The target is an acyltransferase from Paenibacillus, with this sequence: MSGKITLGSYIHVAAYSALYGGDQGIFIEDFANISSRVSIYSISDDYSGETMTNPMVPEKYKHVTSEPIRIEKHSLIGSGSIVMPGVTIREGSSFGAFSFIKNDSNEWSINAGIPSKELKKRSMQALVLEQKWLEERGGLE

The starting binder is a nanobody, numbered sequentially along its chain: QVQLQESGGGLVQAGGSLRLSCAASGSFSRILSMGWYRQAPGKQREFVAISRSDLSYYAGSVKGRFTISRDNAKNTVYLQMNSLEPEDTAVYYCNVLDEYNAYWGQGTQVTVSA

Computed backbone of the complex, before any changes:
């Protein structure tokens, strides 16, 4: 993990995942689940050839994209997936393994592919189960 | 402070229809969802339907028969209940979630006679 990273509650980040927050940050909300070998880039070099790249070059010769990434509540990112700068992974959206995620997702959607695309709507039952679980915890107190 | 006013309950014959309303007033932060739960005598409160953003989600037992809708300008959620069955007899509770809290209505009785 490097740069600005903000985490909510009940978040899982599995082994070999890399989070590059930069100065704009990666923001992960409650119950998000990041599987293994996921790479999340809030910062990226210029691949166009219009400017220079790499950390050994002075900033005045580079145009590094730095945009915040938001991973909203109950989202699920499958193993080996890549998230690009400026993406909002909307609430409840899930991504199959090895997804290339360069655009915002729709809420409560099932997504996959290179680049990722919505396949169908995802059940919102997780919200109902969360409320039940939180009530049971309050009842035990 | 927040007030939830439910209406539309009553007695109906099986196969009939009812429309429940719940108007939310007071000082809410941003409303995230509005929905309906129900509780039959001697049973646990169970989920019926939720409206969140522009999506709707239903319990399996009511899907296809019940329709949730809401009027964001009036902070009001509706439940259209069609093809009612005796098993739908319960107290129906409005549920509102804002950014910080969950709010519950007083409940409205729905009774479905055979």
């Amino acid at each position: 993990m490097s740069g600005k990273i903000t985490l909510g509650s009940y978040i899982h980040v599995a082994a070999y995942s890399a989070l590059y927050g930069g100065d704009q940050g990666i923001f992960i909300e409650d119950f998000a689940n990041i599987s293994s070998r996921v790479s999340i880039y809030s910062i990226s070099d210029d691949y166009s050839g219009e400017t220079m790249t790499n950390p050994m070059v002075p900033e005045k010769y580079k145009h590094v994209t730095s945009e915040p990434i938001r991973i909203e509540k109950h989202s699920l990112i499958g193993s080996g997936s890549i998230v690009m700068p400026g993406v909002t992974i909307r609430e409840g959206s899930s991504f199959g393994a090895f997804s290339f995620i360069k655009n915002d997702s729709n809420e409560w959607s099932i997504n996959a592919g290179i680049p990722s695309k919505e396949l169908k709507k995802r059940s919102m039952q997780a919200l109902v189960l969360e409320q039940k679980w939180l009530e049971e915890r309050g009842g035990l107190e | 402070q927040v007030q939830l006013q439910e209406s539309g309950g009553g007695l109906v014959q099986a196969g009939g229809s009812l429309r429940l309303s719940c108007a939310a007033s007071g000082s809410f932060s941003r409303i995230l969802s509005m929905g309906w739960y129900r509780q039959a005598p001697g049973k646990q409160r169970e989920f019926v339907a939720i409206s969140r953003s522009d999506l709707s989600y239903y319990a399996g037992s009511v899907k296809g028969r019940f329709t949730i809708s809401r009027d964001n300008a009036k902070n009001t959620v509706y439940l259209q209940m069609n093809s009612l069955e005796p098993e739908d007899t319960a107290v129906y509770y409005c549920n509102v979630l804002d950014e910080y809290n969950a709010y519950w209505g007083q409940g409205t009785q729905v009774t479905v006679s055979a």

The site centers on a target helix carrying Q125, L127, V128, Q131 and E135, and on nearby loop residues E91, E107, W108, S123 and M124. The nanobody's CDR2 loop reaches these loops and the start of the helix, while its framework residues Y37, R45 and F47 meet Q131, E135 and V128, respectively. Nothing here was assayed, so every structure and every change in binding is a model's prediction. Each trial is compared with the parent sequence, meaning the best design up to that point.

## Trial 1: arginine and tyrosine

What happens when CDR2 takes the mutations R52Q/Y57H? The result is a large predicted loss, with no reliable binding pose. In the parent sequence, R52 forms a salt bridge with target E91 and rests on M124 and L127. Y57 hydrogen-bonds to S123 and Q125 and lies against M124, Q125 and V128. Glutamine gives up the charge and histidine shrinks the ring, and either could be responsible.

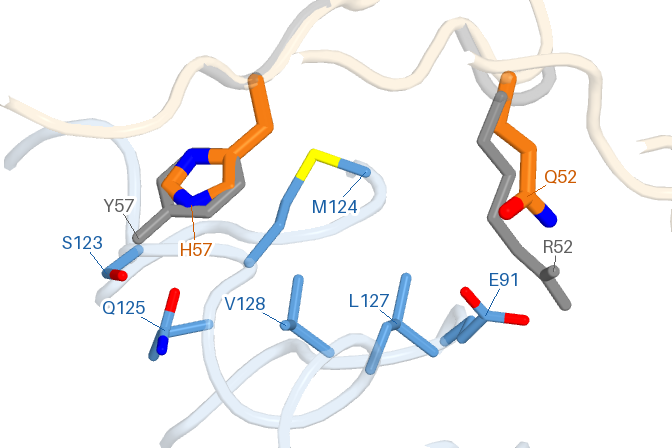
R52Q/Y57H overlaid on the earlier pose near E91, M124, Q125 and V128, with old side chains gray, new ones orange and target residues blue. These views use one predicted model apiece and draw its polar contacts as dashes; some don't hold up in repeat predictions, and the text doesn't count them.

## Trial 2: a branched side chain

Can CDR2 accept the bulkier side chain of S56I? The modelled interaction gets much weaker, and the pose becomes uncertain. Binder S56 has no consistent contact with the target, so lost contacts cannot explain this. A branched residue may disturb the loop's shape.

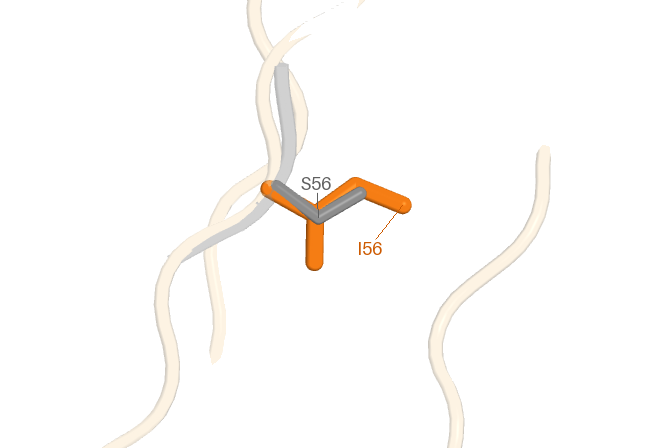
S56I in close-up, with no target residue near enough to draw.

## Trial 3: a ring in CDR3

How does N95Y fare, at the base of CDR3? It is predicted to bind far more weakly, with no convincing placement on the target. Binder N95 only grazes target Q131, and there may be too little room here for a tyrosine ring.

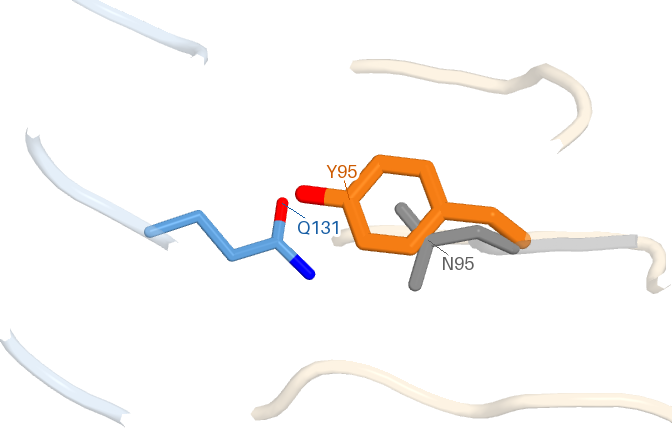
N95Y overlaid on the earlier pose beside target Q131.

## Trial 4: leucine to valine

Does a change as conservative as L55V in CDR2 matter? It brings a large predicted loss and leaves the pose unresolved. Binder L55 nestles against target E107, W108 and M124. Valine is also hydrophobic, but it is shorter and branches earlier, which suggests that this patch needs leucine's reach and shape.

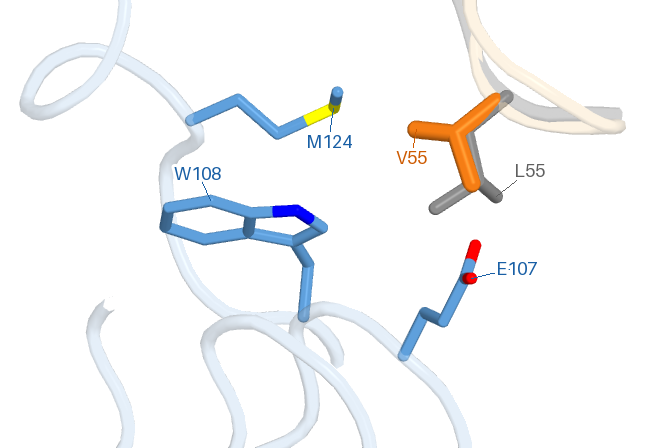
L55V overlaid on the earlier pose with target E107, W108 and M124.

## Trial 5: two histidines

What comes of S33H/S53H, in CDR1 and CDR2? The pair gives a predicted gain and becomes the parent sequence. Binder S33 had no lasting contact, whereas H33 reaches target L127 and Q131. H53 keeps serine's hydrogen bond to E107 and adds packing against it.

Histidine offers both a flat surface and polar nitrogens, which plausibly suits this mixed surface. The pose also shifts and binder I50 meets L127, so neither mutation can take sole credit.

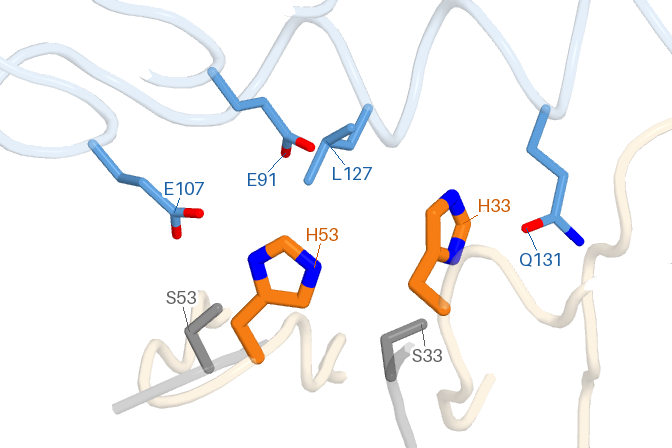
S33H/S53H with target E91, E107, L127 and Q131.

## Trial 6: three changes in CDR2

Where does I50A/S56I/Y57R lead? Modelled binding falls sharply, and no dependable pose emerges. Alanine is unlikely to match binder I50's cover of target L127 and V128, and arginine replaces the ring lying on M124, Q125 and V128. S56I was already damaging alone, so the causes cannot be separated.

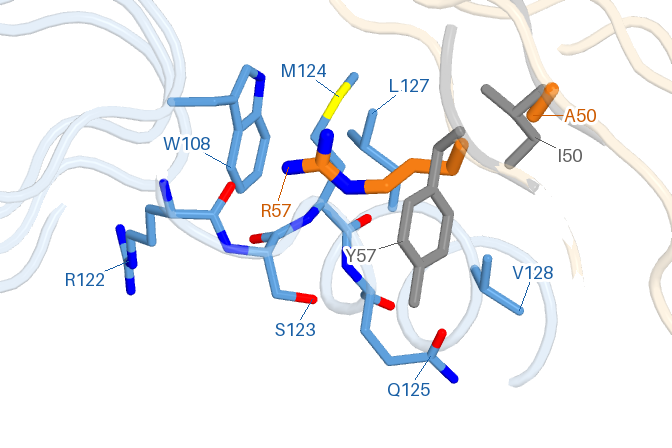
I50A and Y57R overlaid on the earlier pose near target M124, Q125, L127 and V128.

## Trial 7: alanine to valine

What do the two extra carbons of A102V do in CDR3? The modelled interaction gets stronger, and V102 joins the parent sequence. Alanine only brushed target Q131, L134 and E135, while valine packs against Q131 and E135. These polar residues have carbon-rich stems, so valine probably fills a small gap beside them. Elsewhere, binder H33 gains a hydrogen bond to Q131 and I50 loses contact with L127.

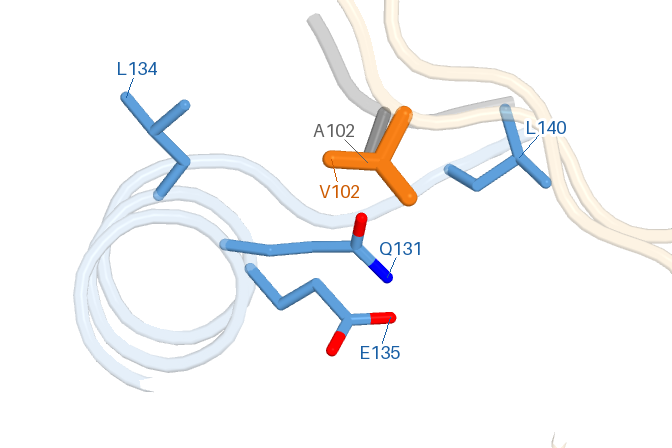
A102V beside target Q131, L134 and E135.

## Trial 8: an acid in CDR2

How does the interface respond to H53E? The variant is predicted to bind more weakly. Binder H53 hydrogen-bonds to target E107 and packs against it, whereas glutamate puts one negative charge beside another. Serine and histidine can both donate a hydrogen bond here, so losing the donor and adding repulsion is the likely cause. Binder L55 also slips off E107, although R52 adds packing on E91.

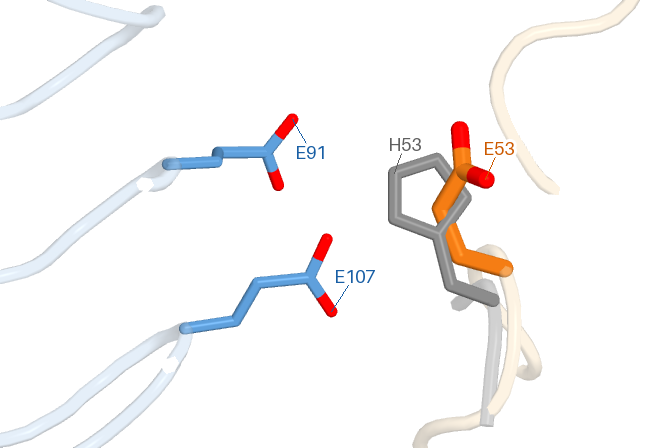
H53E with target E91 and E107.

## Trial 9: aliphatic replacements

What is the effect of I50V/Y57L/Y103I, spanning CDR2 and CDR3? There is a large predicted loss. Binder V50 scarcely reaches target V128, which isoleucine covered. L57 still lies on M124 and Q125 but loses V128 and both of tyrosine's hydrogen bonds. Position 103 has no regular contact either way. New contacts elsewhere, including binder L97 with L134 and Y100 with D30, do not compensate, perhaps because V128 is left less covered.

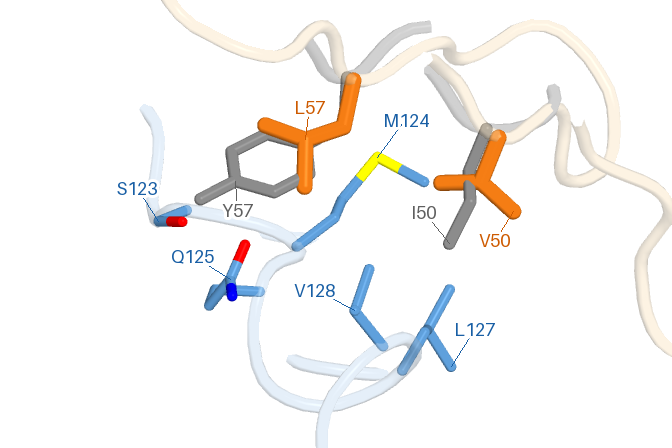
I50V and Y57L near target M124, Q125, L127 and V128.

## Trial 10: two tyrosines

Can Y57T/Y103L stand in for two aromatic rings? Predicted binding is much weaker, and the model cannot settle on a pose. Threonine keeps a hydroxyl but lacks binder Y57's reach across target S123, M124, Q125 and V128. Y103 makes no stable contact, though it could support the shape of CDR3.

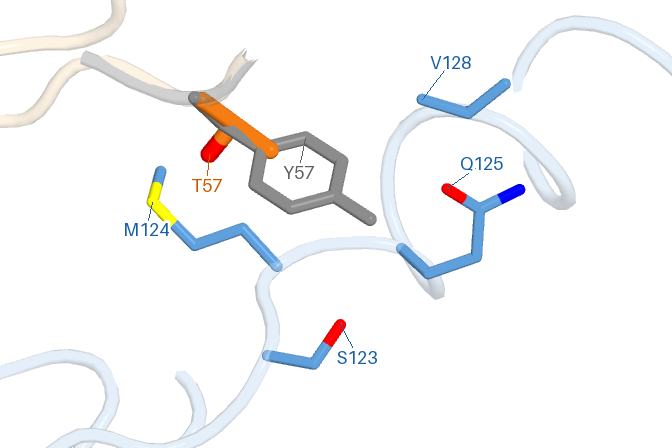
Y57T overlaid on the earlier pose with target S123, M124, Q125 and V128.

## Trial 11: tyrosine to alanine

What does Y57A do on its own? The modelled interaction gets weaker. Binder A57 touches only target M124, giving up the hydrogen bonds to S123 and Q125 and the packing on Q125 and V128. Binder H33 loses its bond to Q131, while it and I50 pick up L127. Tyrosine appears to contribute, though the pose survives without it.

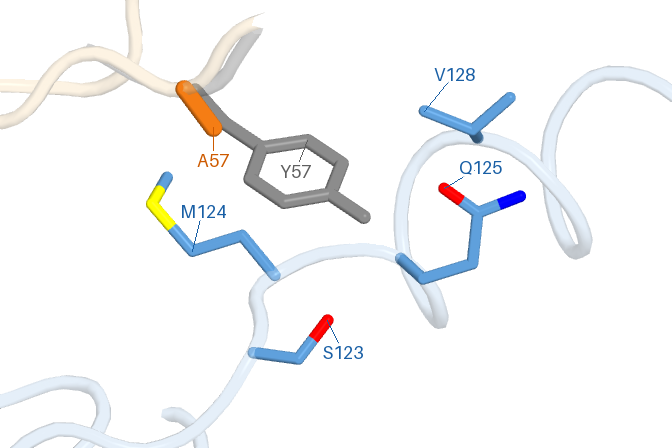
Y57A with target S123, M124, Q125 and V128.

## Trial 12: lysine, tyrosine and arginine

How does R52K/L55Y/Y103R compare with the parent sequence? It is predicted to bind far more weakly, and its placement is unreliable. Lysine retains binder R52's charge but lacks the broad, flat group that pairs with target E91. Tyrosine may be too bulky for L55's place against W108 and M124, and R103 adds charge where there was no regular contact. Any of these could contribute.

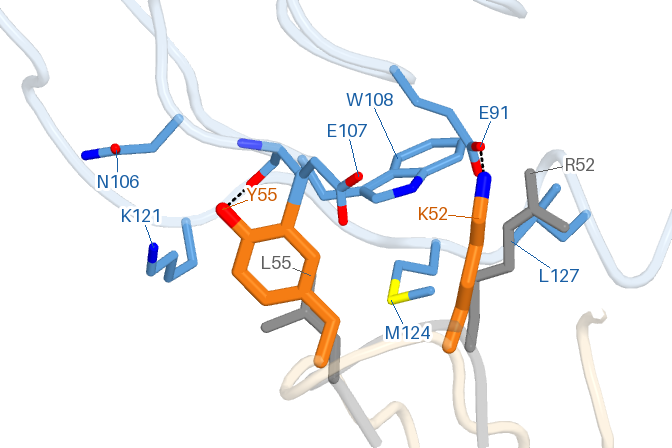
R52K and L55Y near target E91, E107, W108, M124 and L127.

## Trial 13: leucine to serine

What if CDR2 becomes more polar through L55S? A large predicted loss follows, with no trustworthy pose. Serine offers little to replace binder L55's packing on target E107, W108 and M124. Together with the valine result, this points to a need for a well-fitted hydrophobic side chain.

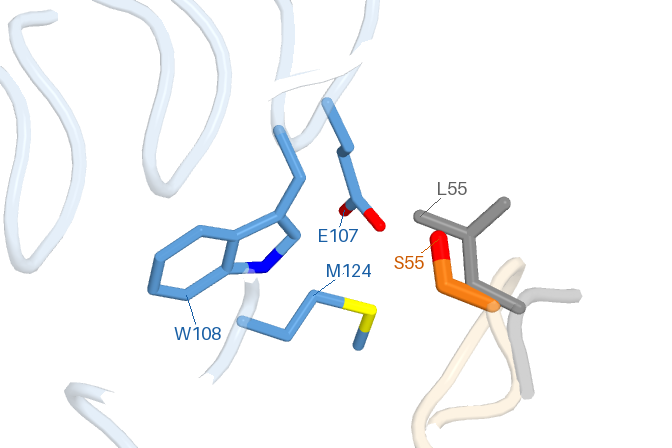
L55S overlaid on the earlier pose with target E107, W108 and M124.

## Trial 14: methionine and glycine

What follows from L32M/Y57G, in CDR1 and CDR2? Predicted binding is essentially unchanged, and the parent sequence stays. Neither leucine nor methionine at binder position 32 holds a target contact. G57 only skims target M124, and binder H33 loses its bond to Q131, while I50 regains L127. The contacts do not explain why this pair is tolerated when Y57A is not, but tyrosine is evidently not indispensable.

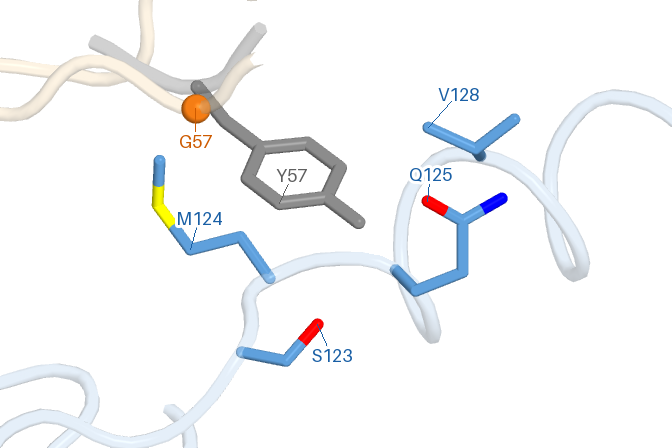
Y57G near target S123, M124, Q125 and V128.

## Trial 15: two acids and a threonine

What does L32E/N95T/N101E do across CDR1 and CDR3? This variant is predicted to bind more tightly and becomes the parent sequence. Binder E32 forms a salt bridge with target K73, where leucine had no regular partner. T95 preserves the hydrogen bond that N95 now makes to Q131, and position 101 remains without a steady contact.

Elsewhere, binder I50, R52 and L97 add packing on L127, E91 and L134, respectively, while L55 leaves E107 and Y57 loses its bond to S123. The new charge pair is an appealing explanation, but it is not tested alone.

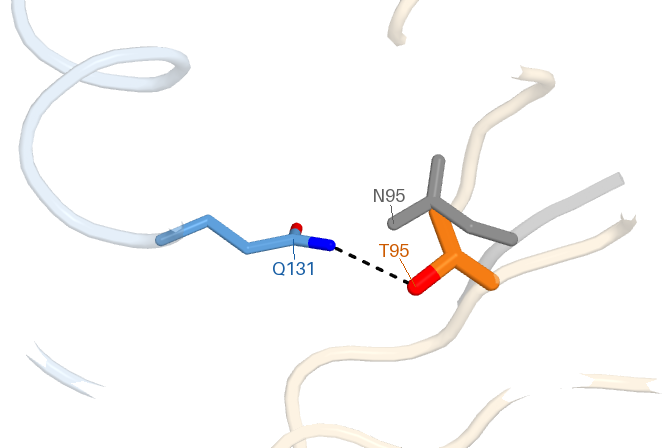
N95T beside target Q131.

## Trial 16: changes in two loops

How does D54S/Y57G/L97I turn out? The modelled interaction gets much weaker. Binder S54 removes an acid from beside target E107, which might be expected to help, but forms no lasting contact. G57 gives up Q125 and V128, and I97 trades E130 for Q131 while keeping L134. Binder H33 also loses its bond to Q131, and I50 leaves V128. Since Y57G was tolerated in another background, it cannot simply take the blame.

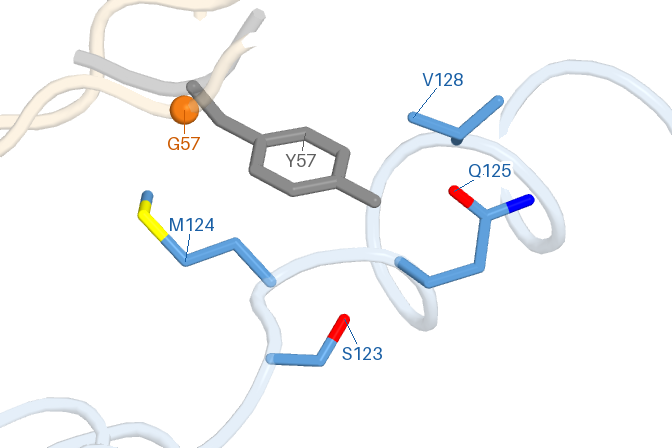
Y57G with target S123, M124, Q125 and V128.

## Trial 17: lysine and glycine

What happens with I50K/Y57G in CDR2? The predicted loss is large, and no clear pose remains. Binder I50 sits on the hydrophobic target residues L127 and V128, where a charged lysine would probably fit poorly. Glycine also removes the neighboring ring that shares V128, so the effects may compound.

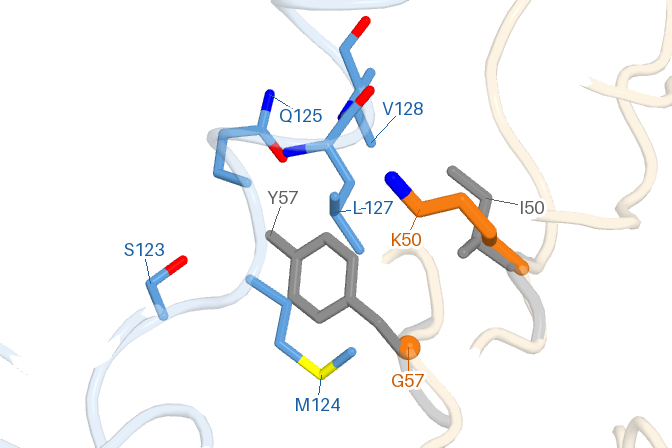
I50K/Y57G overlaid on the earlier pose near target M124, Q125, L127 and V128.

## Trial 18: two reversions and a leucine

What is the result of E32L/T95N/V102L? It gives a predicted loss. Binder L32 only grazes target K73, giving up the salt bridge, while N95 keeps the hydrogen bond to Q131. L102 adds L134 to valine's contacts, and L55 regains E107. However, binder I50 loses L127 and V128, and Y100 loses a hydrogen bond to S9. The missing charge pair, or a larger residue nudging the interface, could account for the loss.

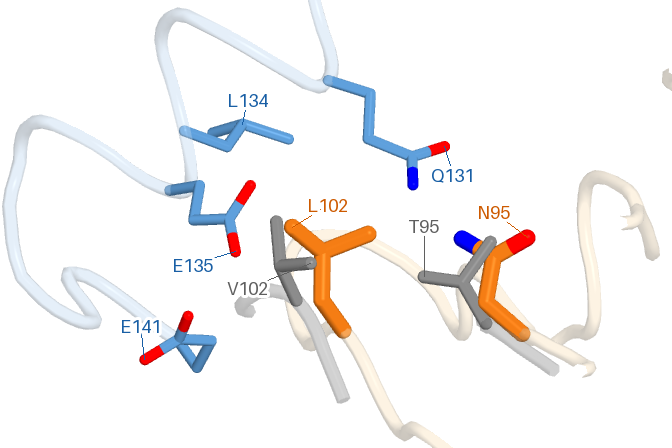
T95N and V102L near target Q131, L134 and E135.

## What the target favors

The best design comes from trial 15 and carries L32E/S33H/S53H/N95T/N101E/A102V. It is predicted to bind far more tightly than the start, with a confidently modelled interface.

Its sequence is: QVQLQESGGGLVQAGGSLRLSCAASGSFSRIEHMGWYRQAPGKQREFVAISRHDLSYYAGSVKGRFTISRDNAKNTVYLQMNSLEPEDTAVYYCTVLDEYEVYWGQGTQVTVSA

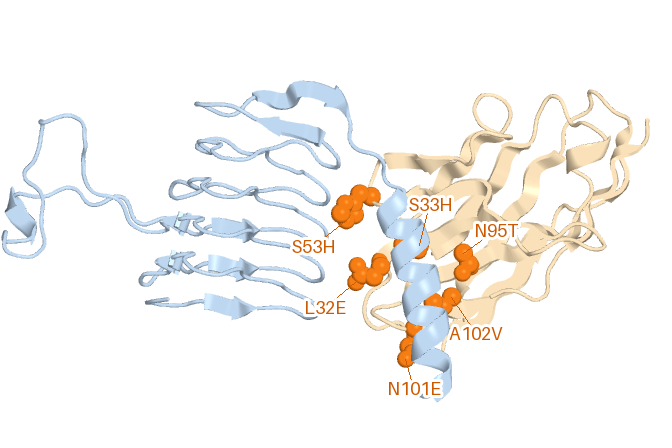
The whole final complex, with the target pale blue, the binder pale orange and side chains that differ from the start as orange spheres.

The predictions favor close hydrophobic packing in the middle of the site: binder L55 on target W108 and M124, I50 on L127 and V128, and F47 on V128. Y57 adds packing and a hydrogen bond to Q125, though it is not always required. Along the helix, the favored design has H33 and a compact T95 hydrogen-bonding to Q131, V102 against Q131 and E135, and L97 on E130 and L134.

Around this core, the predictions favor complementary partners: binder E32 for target K73, R52 for E91, R45 for E135, and a hydrogen-bond donor such as H53 for E107. Binder Y100 bonds to S9 and D30, and W104 to E135, although these two, like R45 and F47, were never varied.

The single mutations argue against a shorter or polar residue at binder position 55, an acid at 53, isoleucine at 56, alanine at 57 and a large ring at 95. Replacing I50 or R52 also accompanies large predicted losses, but only in combination with other mutations, so that caution is less certain.